# Mutations in a minibinder against a Limnothrix low-complexity protein

The target was a low-complexity protein from Limnothrix, possibly a single domain of it.

Target sequence: MKTSHKTWTAAITFLLAGSLASVAWAQNTTDPQQFISGSARSCQGCDLQEANLSGISRVNARLRQAQLQLANLSDSNFEGSYFTCANLASANLRNTKLRFANFVDANLSGTDLRGADLRNVDLGGAIVDENTNFEGANLEGAKLWDSATLYRSGVDLRRIPRNVEGDLERVRCRNR

Starting binder: SIDERLLEIAKEALENDDLDLAQAVFDIVFAYGDVEDPEIDKQFEELHDEYHKKIVAKHDREQ

Predicted structure:
Amino acid sequence: MKTSHKTWTAAITFLLAGSLASVAWAQNTTDPQQFISGSARSCQGCDLQEANLSGISRVNARLRQAQLQLANLSDSNFEGSYFTCANLASANLRNTKLRFANFVDANLSGTDLRGADLRNVDLGGAIVDENTNFEGANLEGAKLWDSATLYRSGVDLRRIPRNVEGDLERVRCRNR
Amino acid sequence: SIDERLLEIAKEALENDDLDLAQAVFDIVFAYGDVEDPEIDKQFEELHDEYHKKIVAKHDREQ
Repeated sequence: MKTSHKTWTAAITFLLAGSLASVAWAQNTTDPQQFISGSARSCQGCDLQEANLSGISRVNARLRQAQLQLANLSDSNFEGSYFTCANLASANLRNTKLRFANFVDANLSGTDLRGADLRNVDLGGAIVDENTNFEGANLEGAKLWDSATLYRSGVDLRRIPRNVEGDLERVRCRNR
Repeated sequence: SIDERLLEIAKEALENDDLDLAQAVFDIVFAYGDVEDPEIDKQFEELHDEYHKKIVAKHDREQ
């Protein structure tokens, strides 16, 4: 049986070049299908519009600037993940585990966050509107901007001016 | 390099249970940065996983 010698040689070659390729692929991709399938943990800047990510686990994922409009992330686990500058407009995040996630400068307009675990998330500069739904979400320890704080207090967000121009100093986020 | 210095800071922060400093490093590196060296990026991912375990454990104890 000669498979052991080929396997060992392939394993050594795989460890030298493949571990770098494997680490790079397993860490980040630009191909949404690799992220959806689980071949990669991270997908920065990926087009994931309308993607079905329900029930998956991507703890500590990097999704900076990802396009997630209308995507379904319900019942998933994205704890510790970075959604900095991501566009989550009208996305479904119902019952998603999001503890310690970073939504700095993310677009959460119309996002459904009902029942989400948002403990200790950073929502600094996030865009929310009257259709963003936090019902039943756990926001304990969350870092909140004034608009999110006012929303929790029962203030009608439609009457609070919050527009893209108000976030111009944070405009380094494109396509959110 | 800047990334190597940040990596050492993250390592020391985690050894000292300075989770605020560790979080600050990961925010710098992951929120707005790109680590181009794959070996350094791999080490950041490993430290981030270690950080996540520690911060979850800390907050579970406080409940």

All structures and outcomes here were predicted by computation, and none was measured.

## Around the target's Tyr82

Mutating the binder's phenylalanine 30 to glutamate, in helix 2, was predicted to be strongly deleterious. Phe30 had rested against the target's Arg62 and Tyr82, and the mutant could not be placed reliably. A negative charge, even near arginine, was apparently a poor substitute for the ring.

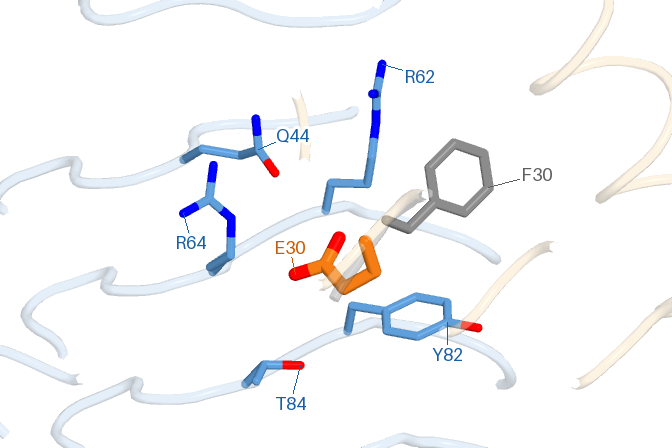
Phenylalanine 30 to glutamate, overlaid on the earlier pose, with the old side chain gray, the new one orange and target residues, including Arg62 and Tyr82, blue. In every panel, a dashed line is a polar contact in that particular model; the text goes by what most predictions agree on, which may be fewer bonds.

Changing histidine 48 to tyrosine, in helix 3, was predicted to be neutral. Tyrosine kept histidine's contacts with the target's Asn60 and Tyr82 and added a hydrogen bond to the Gly80 backbone. The binder shifted, its Lys42 meeting the target's Gln27 and its His52 trading Val59 for Phe100. The starting design remained the baseline.

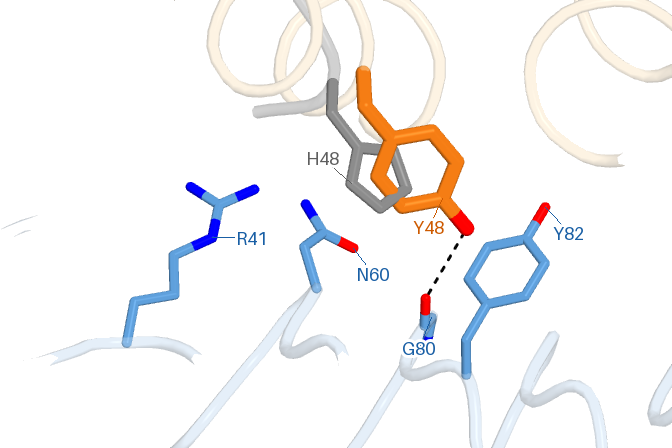
Histidine 48 to tyrosine, with the target's Asn60, Gly80 and Tyr82.

## Along helix 3

With aspartate 49 mutated to tyrosine, predicted binding was much weaker. Asp49 had formed a salt bridge with the target's Arg41 and a hydrogen bond with Asn60. The uncharged ring made neither and only grazed Asn60.

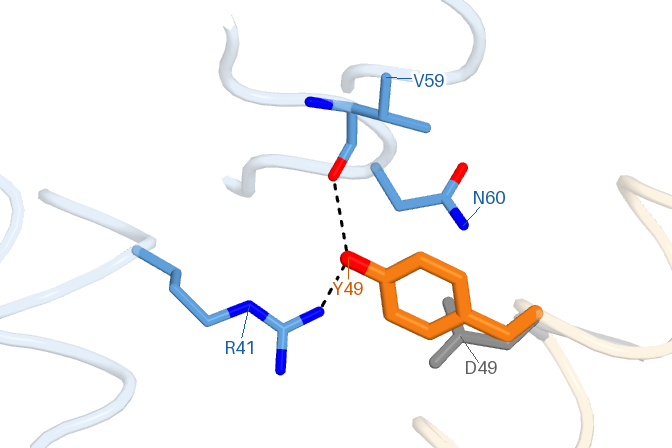
Aspartate 49 to tyrosine, overlaid on the new pose, near the target's Arg41, Val59 and Asn60.

Mutating aspartate 49 to methionine was expected to reduce affinity. The flexible, nonpolar chain merely brushed the target's Val59 and Asn60. Both replacements had given up the same polar bonds, suggesting that the carboxylate mattered.

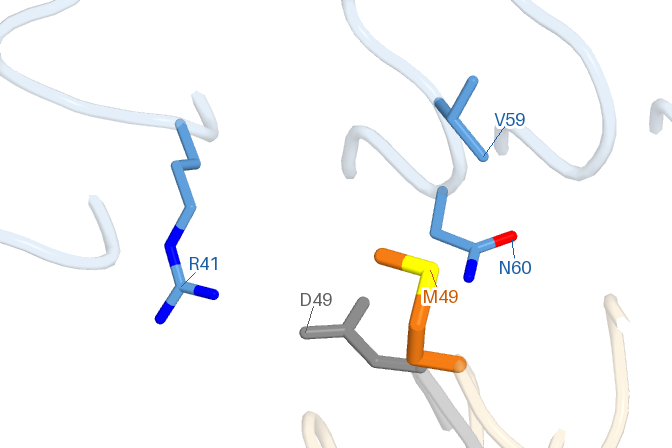
Aspartate 49 to methionine, with the target's Arg41, Val59 and Asn60.

Farther along the helix, valine 56 to tyrosine was predicted to be highly deleterious. Valine had sat against the target's Phe100, whereas the mutant had no dependable binding pose. The ring may have been too large for that space.

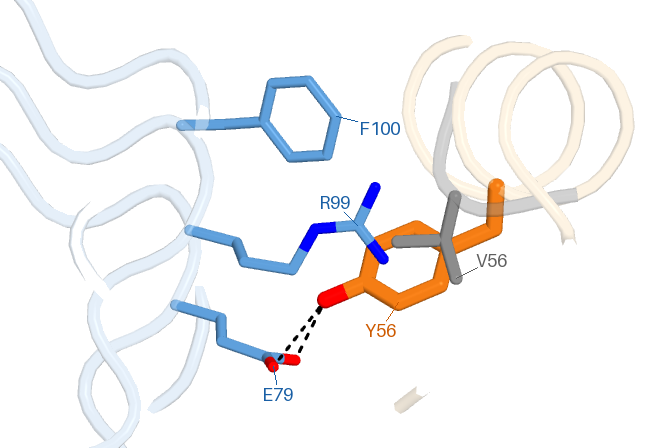
Valine 56 to tyrosine, near the target's Glu79, Arg99 and Phe100.

## The end of helix 2

Mutating alanine 31 to glycine was expected to enhance affinity, and this mutant became the baseline. Alanine had touched the target's Tyr82 and Thr84 and hydrogen-bonded to Arg64 through its backbone. Glycine made only faint contact with them, so the contacts did not explain the gain. Removing the methyl group may have eased a tight fit.

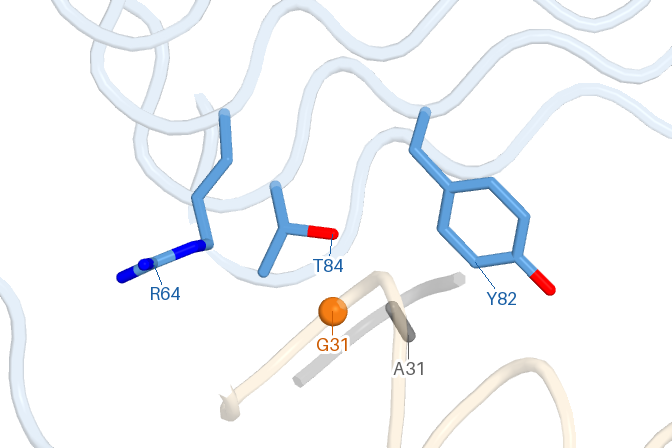
Alanine 31 to glycine, with the target's Arg64, Tyr82 and Thr84.

Next door, phenylalanine 30 to glycine gave weaker predicted binding. The ring's packing on the target's Arg62 and Tyr82 dwindled to glancing contacts. The binder's Phe26 and Gly33 gained backbone hydrogen bonds to Tyr82 and Gln44, respectively, while its Asp27 lost a bond to Asn102. The new bonds seemingly could not compensate for the missing ring.

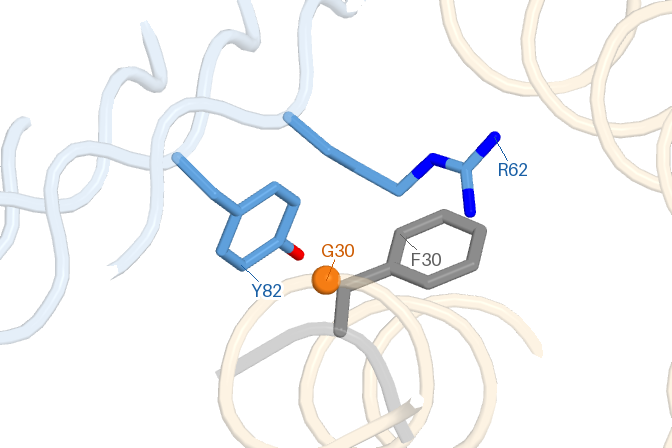
Phenylalanine 30 to glycine, with the target's Arg62 and Tyr82.

## Beside the target's Phe100

Changing isoleucine 55 to leucine left predicted binding essentially unchanged, and the mutation was not kept. Although the binder moved, leucine lay against the target's Phe100 as isoleucine had, consistent with their similar size and hydrophobicity.

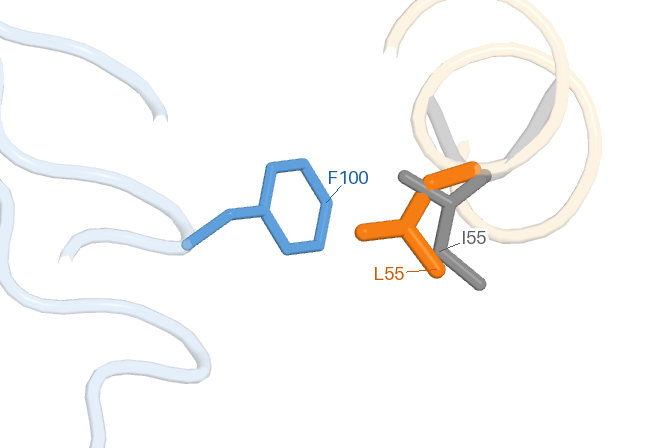
Isoleucine 55 to leucine, overlaid on the new pose, beside the target's Phe100.

Valine 56 to methionine was predicted to be deleterious. Methionine retained contact with the target's Phe100 and reached Arg99, but the pose shifted and the binder's His52 lost its hydrogen bond to Glu79. Together with the tyrosine mutant, this suggested that position 56 suited a compact side chain.

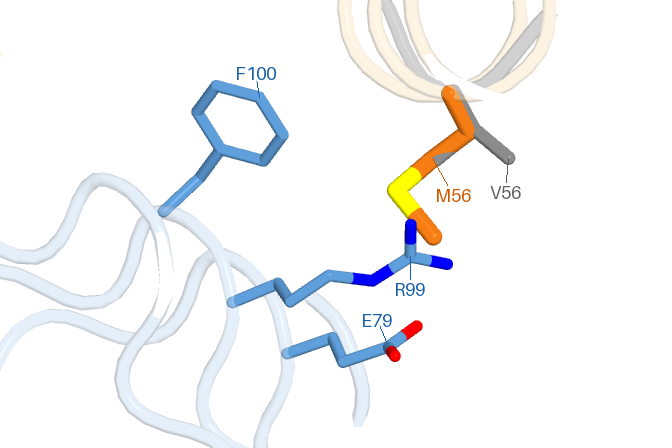
Valine 56 to methionine, overlaid on the new pose, with the target's Glu79, Arg99 and Phe100.

## Helix 2 against the target's Tyr82

Mutating phenylalanine 30 to tryptophan was expected to reduce affinity sharply. Tryptophan still lay on the target's Arg62 and Tyr82, but the binder was repositioned. Since glutamate and glycine had also fared poorly, the site seemed to need both the nonpolar surface and the size of phenylalanine.

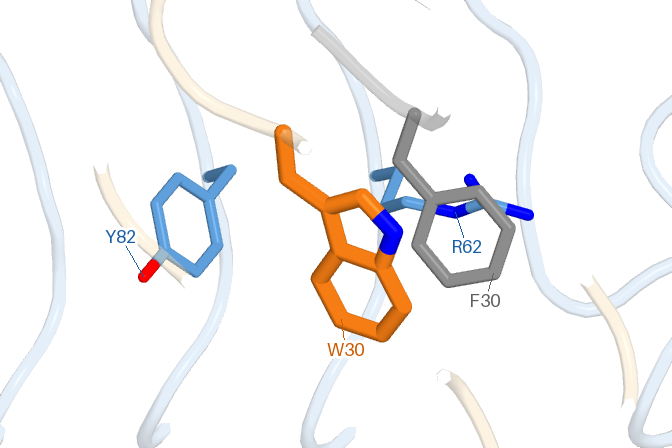
Phenylalanine 30 to tryptophan, with the target's Arg62 and Tyr82.

Predicted binding was weaker for the binder's aspartate 27 to glutamine mutant. Asp27 had hydrogen-bonded to the target's Tyr82 and Asn102, while sitting near the similarly charged Asp122. Glutamine removed that potential repulsion but kept only the Asn102 bond. Losing the link to Tyr82 probably outweighed the relief, even though the binder's His48 gained a hydrogen bond to that tyrosine and its His52 reached Phe100.

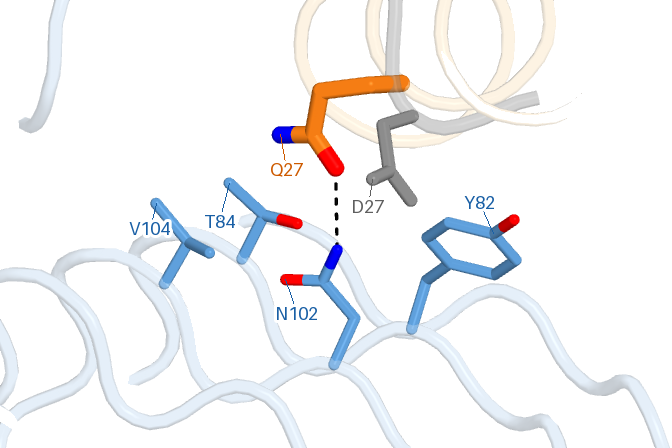
Aspartate 27 to glutamine, with the target's Tyr82 and Asn102.

## Facing the target's Arg41 and Arg62

In helix 3, glutamate 45 to lysine was predicted to be severely deleterious. Glu45 had formed salt bridges with the target's Arg41 and Arg62. The binder shifted and lysine touched only the target's Gln27, as might follow from placing a positive charge among arginines.

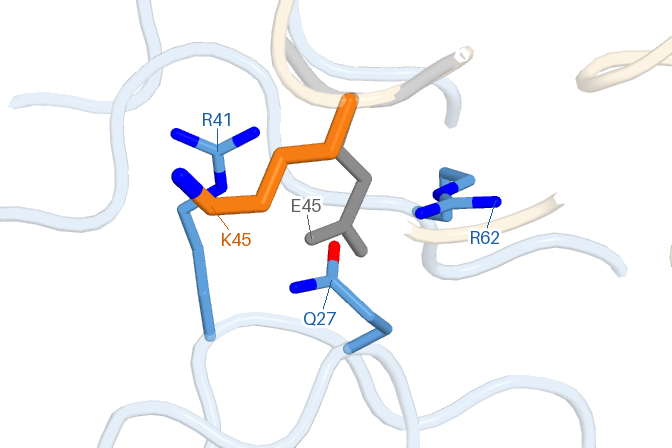
Glutamate 45 to lysine, overlaid on the new pose, with the target's Gln27, Arg41 and Arg62.

Aspartate 49 to tyrosine, now on the Gly31 baseline, was again expected to reduce affinity greatly. This time tyrosine leaned on the target's Asn60 and hydrogen-bonded to the Val59 backbone. These contacts apparently could not replace aspartate's salt bridge to Arg41 and hydrogen bond to Asn60.

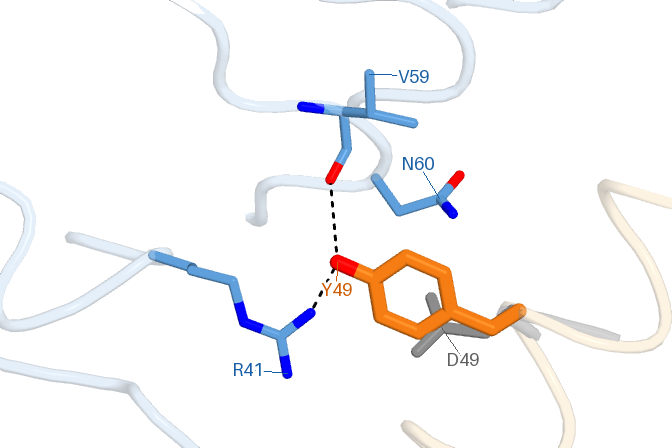
Aspartate 49 to tyrosine, with the target's Arg41, Val59 and Asn60.

Changing glutamate 45 to aspartate was predicted to be beneficial, and it joined Gly31 in the baseline. The salt bridges to the target's Arg41 and Arg62 survived a shift in pose, while packing moved from its Gln27 and Arg62 to Arg41. The shorter acid may have held the necessary charge in a better position.

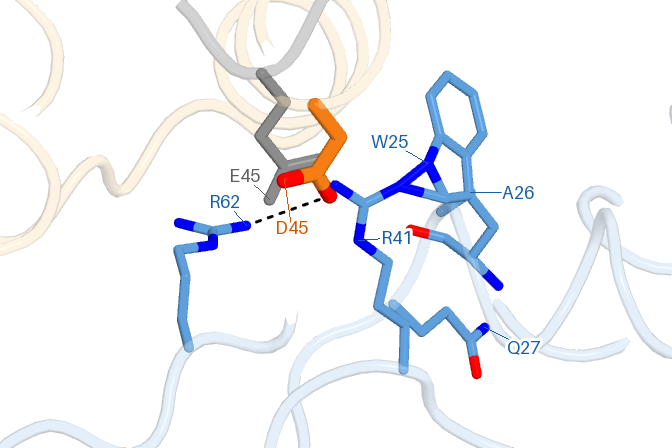
Glutamate 45 to aspartate, with the target's Gln27, Arg41 and Arg62.

## The binding face of helix 3

For isoleucine 55 to phenylalanine, predicted binding was far weaker. Both side chains contacted the target's Phe100, so the contacts alone offered no explanation. Given that leucine had been tolerated, the bulkier, rigid ring may have fitted poorly.

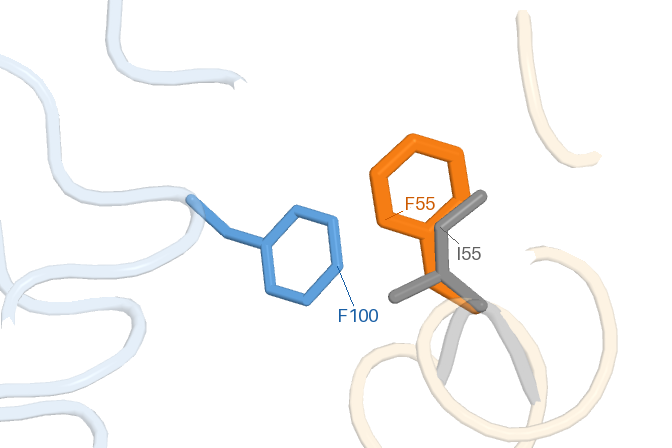
Isoleucine 55 to phenylalanine, overlaid on the new pose, beside the target's Phe100.

Mutating the binder's aspartate 41 to methionine was expected to reduce affinity substantially. A salt bridge with the target's Arg62 gave way to simple packing, suggesting that charge pairing counted for more here than nonpolar contact.

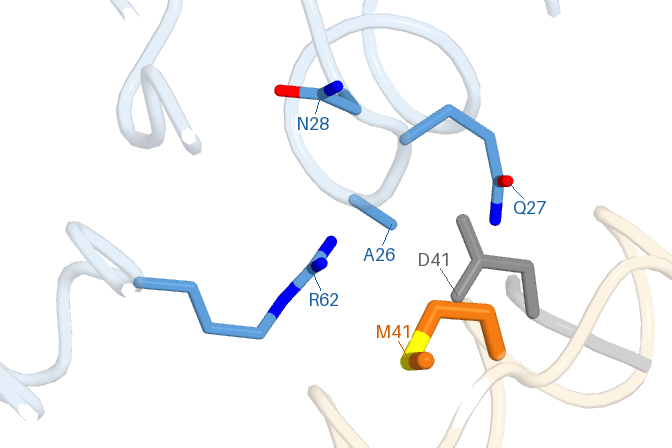
Aspartate 41 to methionine, with the target's Gln27 and Arg62.

Histidine 48 to tyrosine, on the baseline carrying Gly31 and Asp45, gave stronger predicted binding and was kept. Tyrosine again preserved the contacts with the target's Asn60 and Tyr82 and reached Gly80, hydrogen-bonding to its backbone. The binder's His52 gained contact with Phe100 and lost its hydrogen bond to Glu79. Tyrosine had made the same contacts when it was neutral, so the intervening mutations may have positioned the binder to profit from them.

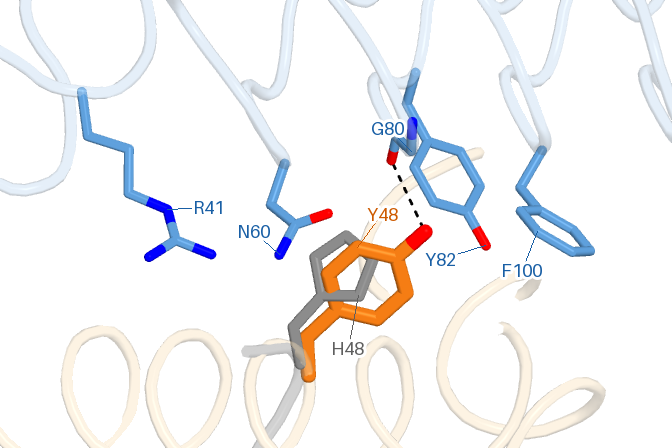
Histidine 48 to tyrosine, with the target's Asn60, Gly80, Tyr82 and Phe100.

## What the predictions favored

The best design combined alanine 31 to glycine, glutamate 45 to aspartate and histidine 48 to tyrosine. Its interface was modelled with confidence, and its predicted binding was much stronger than that of the starting binder.

Final binder: SIDERLLEIAKEALENDDLDLAQAVFDIVFGYGDVEDPEIDKQFDELYDEYHKKIVAKHDREQ

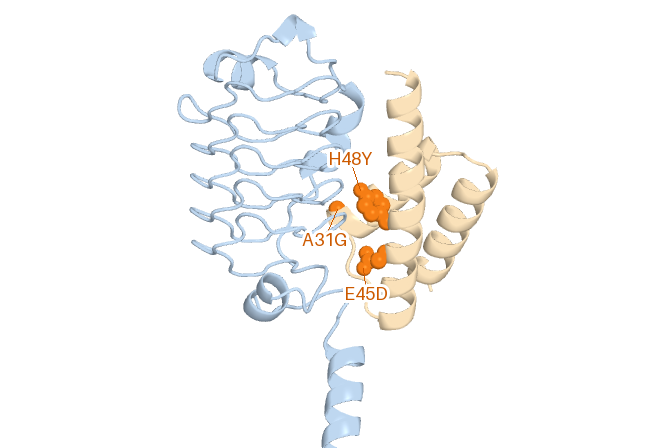
The final complex, with the target pale blue, the binder pale orange and the mutated side chains as orange spheres.

The predictions favored acidic residues at binder positions 41, 45 and 49, facing the target's Arg41 and Arg62. Aspartate was the best residue tried at each, while neutral replacements at 41 and 49 and a positive charge at 45 were costly.

Around the target's Tyr82, they favored a binder with phenylalanine at 30, a hydrogen-bonding aspartate at 27 and glycine at 31. Tyrosine at 48, reaching the target's Gly80 backbone, helped only once Gly31 and Asp45 were present.

Against the target's Phe100, they favored modest aliphatic side chains: isoleucine or leucine at binder position 55 and valine at 56. The changes to avoid were extra bulk at 30, 55 or 56, loss of the ring at 30, and trading a salt bridge for packing.